Design review: a 63-residue minibinder against 50S ribosomal protein L7/L12

The surface this binder covers has two characters. One part is a helical face near the start of the target chain, where leucines and isoleucines alternate with asparagines. The other is a neighbouring sheet with exposed valine, isoleucine and glycine, fringed by acidic side chains. A binder here has to cover oily ground and answer negative charge at the same time. The target is the bacterial 50S ribosomal protein L7/L12, and the chain shown may be only one domain of it.

Both the structures and the binding outcomes described here were computed from models of the two proteins together; nothing was measured, and whether any of these designs really binds is unknown.

Target sequence: MVLAKKLLANIKENNERLIQLLADNLSAEDEAAISIAQLSEENFQSGEENSDQARIIEGVFDGENMIGPDGKQYSVPANYASKSKLVEGDILKLTITATGTFVYKQIGPIERARLVGILERSLGGEYFALADSKRWRLLTASVTYYKGESGDEVVVLVPKNGESKWAAVENIVRKAE

Starting binder sequence: GIDLEGLSDEELDELAERLLSMARRSKYSRIFYYQLRYAAWRAKKASRRAFQRIRAFAMRIFQ

Here is the predicted structure of the unmutated complex.
């Protein structure tokens, strides 16, 4: 409640477009939502420093990037995301060093479900896992790391609860001949 | 009204994901969805009551 209100207020400070969308969709009955914004403000401090010390930003992995509470997208190295098996919805901590290097840590992994599917490559060169009549997009770096080919069996991680467009590759098993 | 006191952390996570799934299907921007997702995660760590307020808010606007 208070945290979420504070976070919404911080979003307001850092993303005027989001504030407009929220304001357009709030009603008088959404006074609890105002509490969310105040909670965000109290707990999310912009700790940006111009010293030689690191800047720290937390956010949510969207399958390719981290989305900060300020509404900005922060690039997540594909090799890191692949190797760490990041799943859409994971909470990440970004440390930006004094030299400008981005260092990510996974600080809030979500619950995962494992699915077995078939690896497919689209005409555009994108990779997908097909399972349960659904498709999940895969990071190219994950597929190339395991030397995956279309038709291979792929084991993927997805959010245990909820939907995702992206899945993490846990393993790729070469299909039998 | 859902009584959150009797739920395990896993069950609470399941409710959170259901809420966010509704938000994802709404007309709100993709960026707002992830900002709300972060807020929910922070609120859940703070207290179950804070999470209930976020859930109540989202149920009203993502209907």

The binder is a bundle of three helices. Helix 2 runs from about residue 30 to the mid-40s, with helix 1 before it and helix 3 after it. The starting design had no dependable modelled placement on the target, so its contacts could not be read. It served as the first reference, and each step was judged against the reference of the moment.

Step 1 put leucine in place of Arg42, late in helix 2. With no reliable placement, nothing could be said about what the arginine touched. The substitution ranked about level with the reference, which stayed as it was. Leucine gives up a positive charge for an oily side chain, but the placement was still unreliable, so the result says little about that trade.

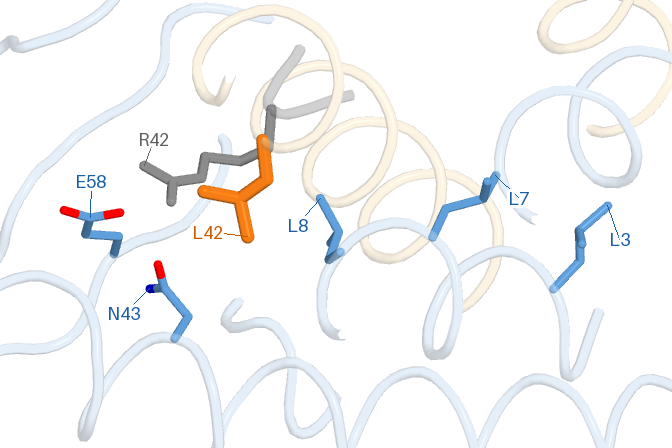
Leucine (orange) in place of the binder's Arg42 (gray), with target residues Leu3, Leu7, Leu8, Asn43 and Glu58 in blue. Throughout, dashed lines are the polar contacts of just the one model drawn; the description keeps to bonds found in a majority of the models.

Step 2 combined three substitutions: valine in place of Arg25 at the end of helix 1, isoleucine in place of Ala39 in mid-helix 2, and lysine in place of Ala43 one turn further on. None of the old residues had a readable contact. Predicted binding was weaker, and the reference was kept. There were still no trustworthy contacts, so neither the cause nor the responsible substitution can be identified.

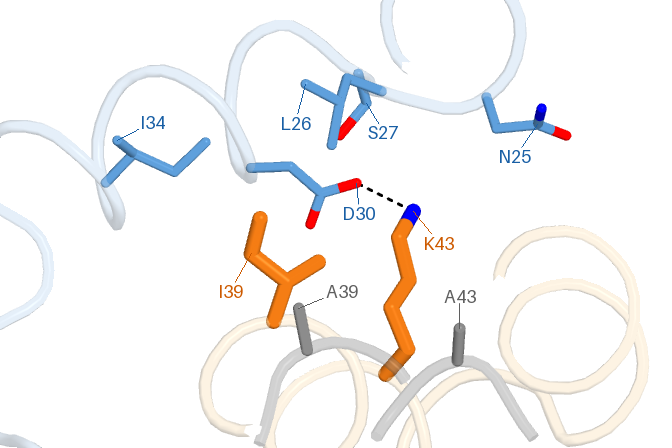
Lysine in place of Ala43 and isoleucine in place of Ala39, with the old binder laid onto the new pose and target residues Asn25, Leu26, Ser27, Asp30 and Ile34.

Step 3 brought alanine in place of Tyr28, in the loop between helices 1 and 2, together with lysine in place of Arg37 and leucine in place of Ala39, both in helix 2. The old contacts were again unknown. The set ranked much the same as the reference, which did not change. Lysine preserves the positive charge at 37, but without a firm placement the contacts explain nothing.

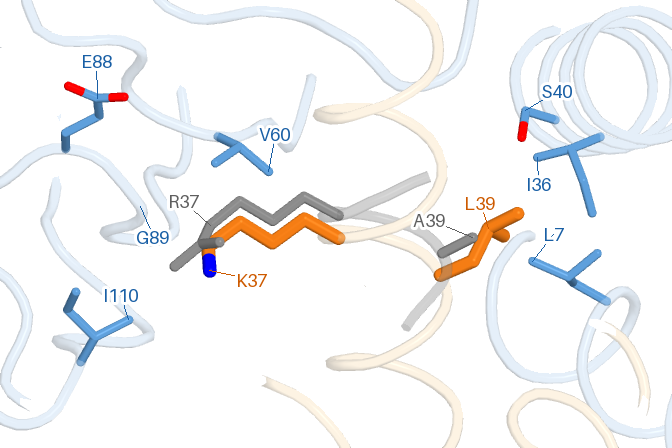
Lysine in place of Arg37 and leucine in place of Ala39, near target residues Leu7, Ile36, Ser40, Val60, Glu88, Gly89 and Ile110.

Step 4 was a single substitution, methionine in place of Ala39, whose surroundings were still unresolved. The predicted effect was close to nil, and the reference stood. A longer oily side chain here made no visible difference, though the placement was too uncertain to show why.

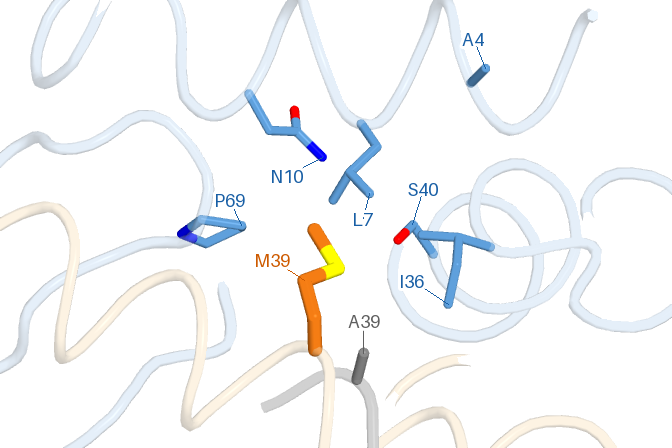
Methionine in place of Ala39, near target residues Ala4, Leu7, Asn10, Ile36, Ser40 and Pro69.

Step 5 placed arginine in place of Met22, towards the end of helix 1. The methionine had no readable contact. The modelled interaction got much stronger, and Arg22 was carried forward in a new reference. Yet Arg22 itself made no lasting contact with the target. The substitution alone accounts for the large gain, but the contacts do not show how.

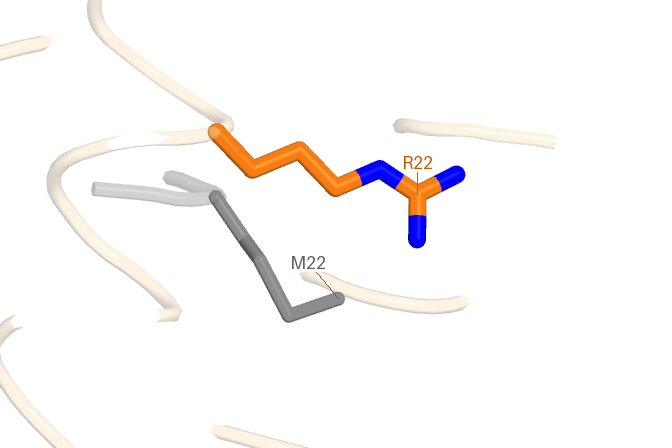
Arginine in place of Met22, with no target residue close enough to be drawn.

Step 6 returned to the loop, with glutamine in place of Tyr28. In the reference, the tyrosine held no steady contact with the target. The variant ranked far lower, and the reference with Arg22 and Tyr28 was retained. The dependable placement was lost as well, leaving no contacts from which to explain the drop.

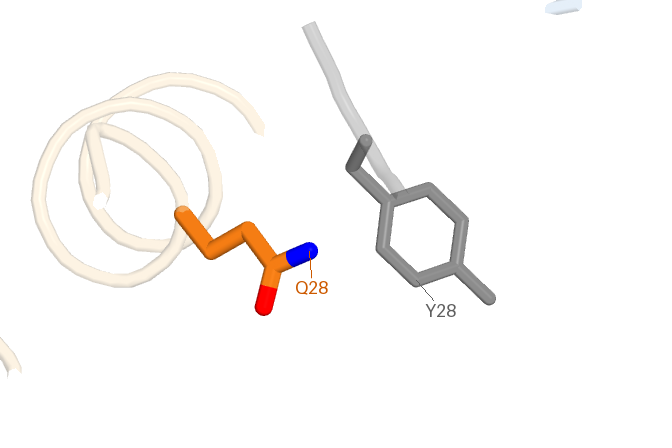
Glutamine in place of Tyr28, laid onto the earlier design's pose, with no target residue close enough to be drawn.

Step 7 joined glutamine in place of Tyr28 with phenylalanine in place of Ala40 in helix 2 and isoleucine in place of Arg55 in helix 3. None of the three old residues had a steady contact. Predicted binding was stronger, and all three substitutions joined Arg22 in the reference. Gln28 now hydrogen-bonded to the target's Asn10 and Asn14, a natural match of polar side chains. Phe32 also came to rest against Asn14, and Arg42 against Leu26. Phe40 and Ile55 touched nothing steadily, yet glutamine alone had ranked far lower, so the gain seems to need at least one of them. Which one is not isolated.

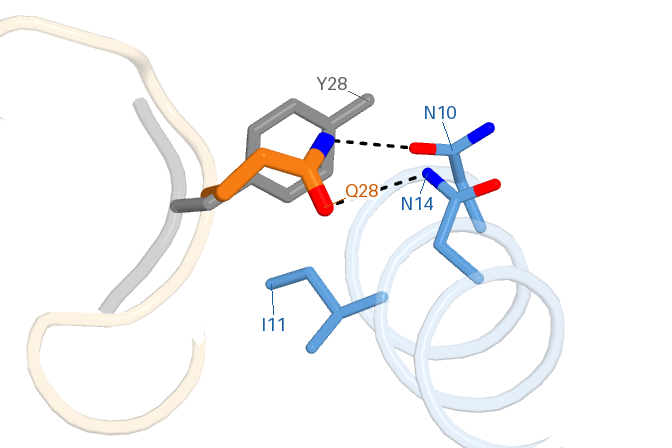
Glutamine in place of Tyr28, with the old binder laid onto the new pose and target residues Asn10, Ile11 and Asn14.

Step 8 put histidine in place of Trp41, in helix 2. The tryptophan lay against Ile91, Ile107 and Gly108 on the target's sheet. The variant ranked worse, so the tryptophan stayed. Histidine kept only the contact with Ile91. A smaller, more polar ring probably covers this oily patch less well.

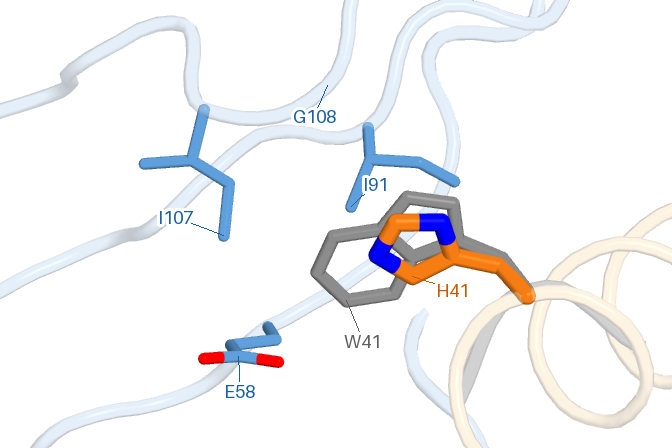
Histidine in place of Trp41, near target residues Glu58, Ile91, Ile107 and Gly108.

Step 9 substituted serine for Asp13 in helix 1, a residue with no steady contact. Predicted binding hardly moved, and Asp13 was kept. Serine made no steady contact either, which fits a position away from the interface.

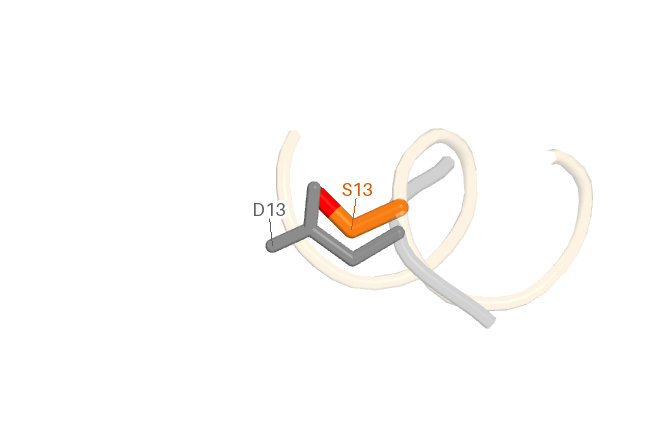
Serine in place of Asp13, with no target residue close enough to be drawn.

Step 10 put serine in place of Gly6, in the loop ahead of helix 1. The glycine had no lasting contact with the target. The outcome was again a near tie, leaving the reference unchanged. The serine also stayed clear of the target, so little effect would be expected.

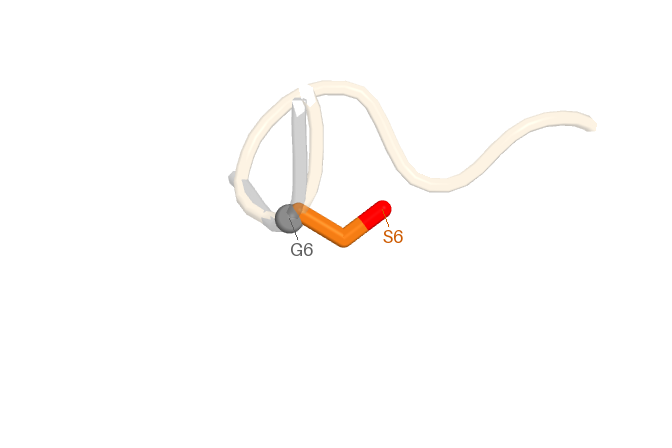
Serine in place of Gly6, with no target residue close enough to be drawn.

Step 11 introduced tyrosine in place of Ala43, whose only contact was a marginal one with Leu26. The variant was roughly even with the reference and was not adopted. Tyr43 hydrogen-bonded to the backbone of Leu21 and packed against Leu26. Elsewhere, Gln28 exchanged its bond to Asn10 for one to Asn15 and reached Ile11, and Ala46 met Ile34, while Ala39 lost Leu18 and Arg42 lost Leu26. The new contacts may simply have been offset by the losses.

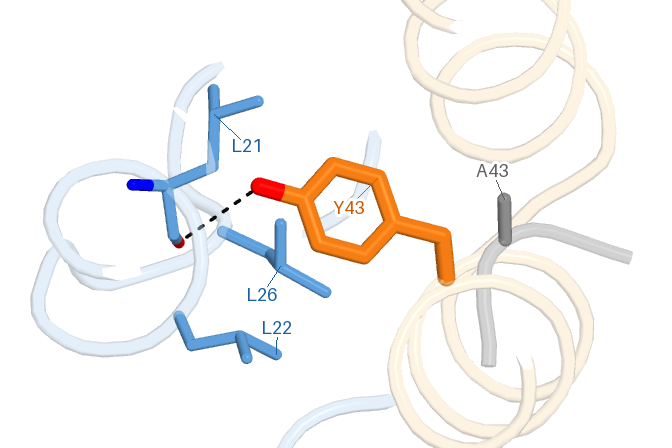
Tyrosine in place of Ala43, near target residues Leu21, Leu22 and Leu26.

Step 12 placed histidine in place of Ile61, near the end of helix 3, where the isoleucine rested against Asn14. The change was predicted to be nearly neutral, and Ile61 remained. Histidine kept the Asn14 contact, perhaps because a polar neighbour accepts either side chain. Three contacts elsewhere were lost: Gln28 with Asn10, Gln35 with Gly71 and Arg42 with Leu26.

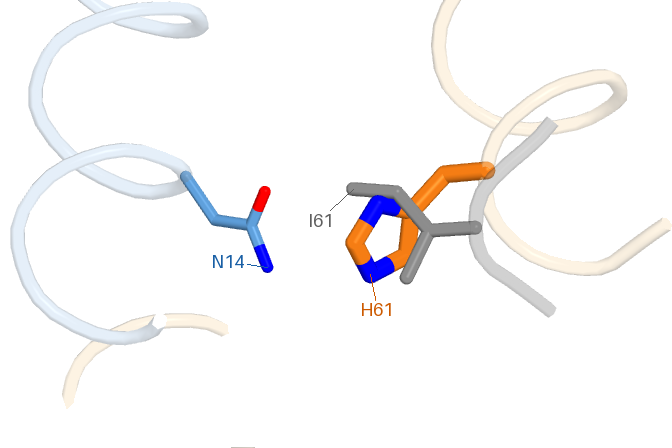
Histidine in place of Ile61, near target residue Asn14.

Step 13 made three substitutions in helix 2: valine in place of Ile31, glutamate in place of Arg37 and asparagine in place of Arg42. Ile31 had packed on Ile67 and Gly71, and Arg37 on Val60 and Gly89. Arg42 had formed salt bridges with Asp30 and Glu58 while lying against Leu26 and Asp30. The predicted effect was negative, and the reference was kept. Val31 held only Gly71, Glu37 kept both its neighbours, and Asn42 touched only Leu22, although Gln35 gained a hydrogen bond to Asn15. Uncharged asparagine cannot replace the ionic pairs, a likely part of the loss, but the three effects are not separated.

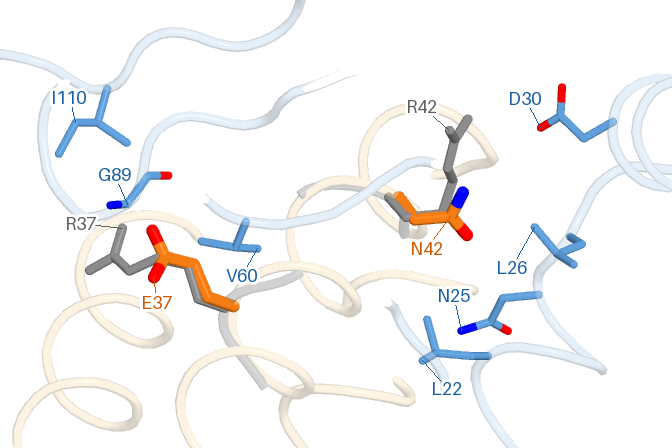
Asparagine in place of Arg42 and glutamate in place of Arg37, near target residues Leu22, Asn25, Leu26, Asp30, Val60, Gly89 and Ile110.

Step 14 also worked in helix 2, with tyrosine in place of Arg30, tyrosine in place of Ala39 and histidine in place of Arg42. Arg30 had a salt bridge with Asp62 and a hydrogen bond to Gln73; Ala39 sat on Leu18 and Leu22; Arg42 had the contacts just described. The modelled interaction became far weaker, and none of the three was kept. The binder shifted on the target. Tyr30 still hydrogen-bonded to Asp62 and His42 to Glu58, but the salt bridges were gone. Tyr39 moved to Leu22, Ile36 and Pro69. Gln28 lost Asn10, Phe32 lost Asn14 and Gln35 lost Gly71. Lost charge pairing and the bulk of Tyr39 are both plausible causes, and the step cannot tell them apart.

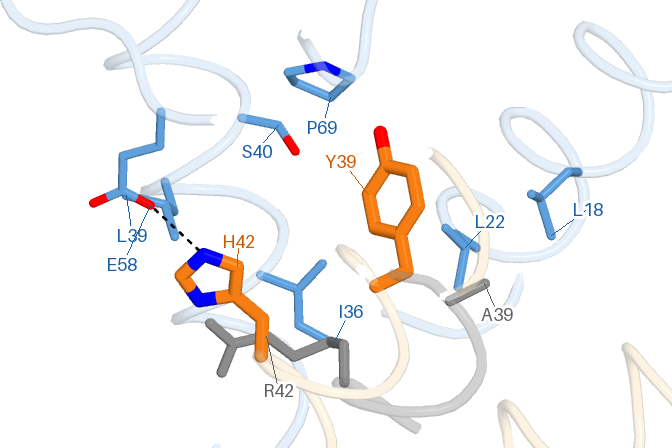
Histidine in place of Arg42 and tyrosine in place of Ala39, near target residues Leu18, Leu22, Ile36, Leu39, Ser40, Glu58 and Pro69.

Step 15 put lysine in place of Ile54, in helix 3, where the isoleucine packed on Leu18 and Leu21. The ranking barely changed, and Ile54 stayed. The pose shifted, and Lys54 formed a salt bridge with the target's Glu42. Phe32 moved from Asn14 to Ile36, Tyr38 met Asn43, Phe57 met Ser35, and Gln28 lost both its hydrogen bonds. The new charge pair may have made up for the lost oily contact.

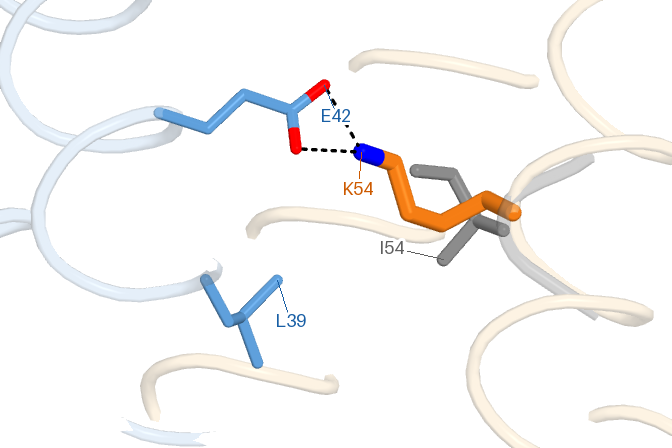
Lysine in place of Ile54, with the old binder laid onto the new pose and target residues Leu39 and Glu42.

Step 16 combined alanine in place of Lys27 in the loop with isoleucine in place of Leu36 and asparagine in place of Arg37 in helix 2. Lys27 had only grazed Leu7 and Ile11, Leu36 lay on Leu18, and Arg37 on Val60 and Gly89. Predicted binding dropped, and the reference held. Ala27 and Ile36 kept the old contacts, Asn37 kept only Val60, and Gln35 gained a bond to Asn15. The shorter asparagine probably covers less, but the lost Gly89 contact does not prove that position 37 was to blame.

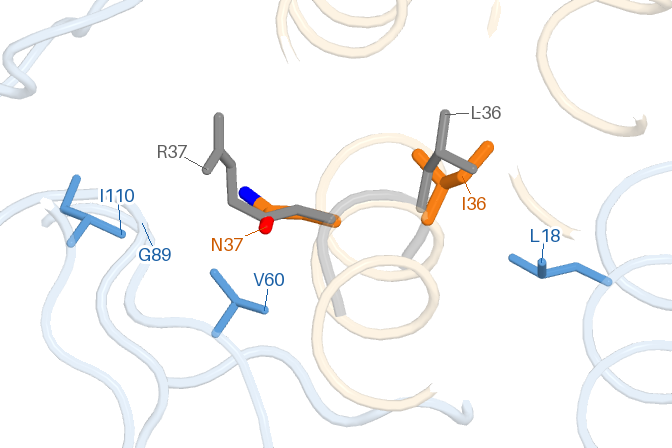
Asparagine in place of Arg37 and isoleucine in place of Leu36, near target residues Leu18, Val60, Gly89 and Ile110.

Step 17 set methionine in place of Phe57, in helix 3. The phenylalanine packed on Asn14, Arg17, Leu18 and Leu21. The two designs ranked about equally, and Phe57 was kept. In a shifted pose, Met57 lay on Leu21 and Asn25, and Arg53 gained a salt bridge with Asp30, while Gln28 lost both hydrogen bonds and Leu36 lost Leu18. Methionine is also oily, which may be why the exchange cost little.

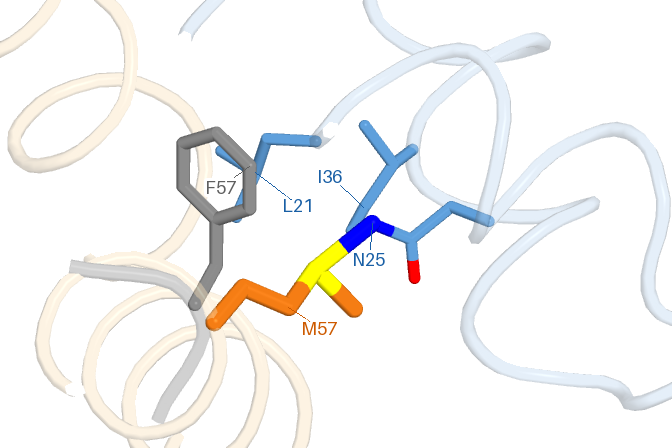
Methionine in place of Phe57, with the old binder laid onto the new pose and target residues Leu21, Asn25 and Ile36.

The best design overall was therefore the one from step 7, carrying Arg22, Gln28, Phe40 and Ile55. It ranked far better than the starting design, and its modelled interface is confident.

Final binder sequence: GIDLEGLSDEELDELAERLLSRARRSKQSRIFYYQLRYAFWRAKKASRRAFQRIIAFAMRIFQ

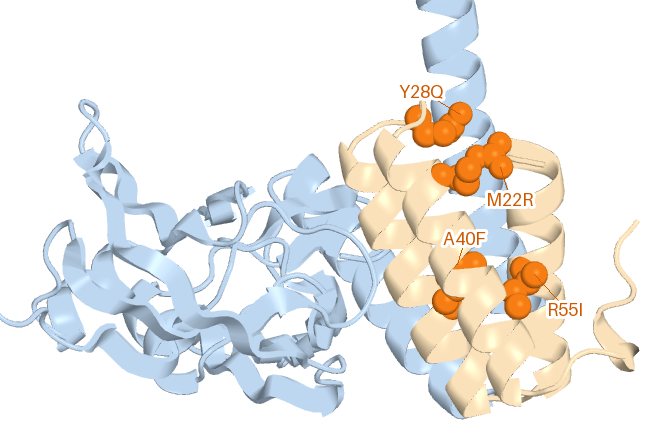
The whole final complex, with the target in pale blue, the binder in pale orange, and the side chains that differ from the start as orange spheres.

What this target wants, as far as the predictions go, is a helix 2 that serves both sides of the surface. Towards the sheet, they favor a large aromatic side chain at 41, over Ile91, Ile107 and Gly108; histidine there, tried alone, ranked worse. Towards the acidic fringe, they favor arginine at 30, facing Asp62, and at 42, between Asp30 and Glu58. Uncharged or weakly charged replacements appeared only in sets that ranked worse, so this advice is probable rather than proven. Leucine at 42 ranked level, but without a reliable placement. Arg24 and Arg25 of helix 1 pair with Glu88 and Glu163 in the final model, and keeping them positive is sensible though barely tested.

Against the target's helix, Phe32, Leu36, Ala39, Ile54 and Phe57 supply mostly oily contacts around Leu18 and its neighbours. The predictions are forgiving here: lysine at 54 and methionine at 57 each ranked level. At 39, a small residue is the safer choice, since tyrosine came in a set that ranked far worse, while methionine alone was neutral. Glutamine at 28 suits Asn10 and Asn14, but only alongside Phe40 and Ile55; alone, it ranked far worse. Arg22 is favored strongly, for reasons the contacts do not reveal. The changes to avoid first are shrinking the aromatic at 41 and removing several positive charges from helix 2 at once.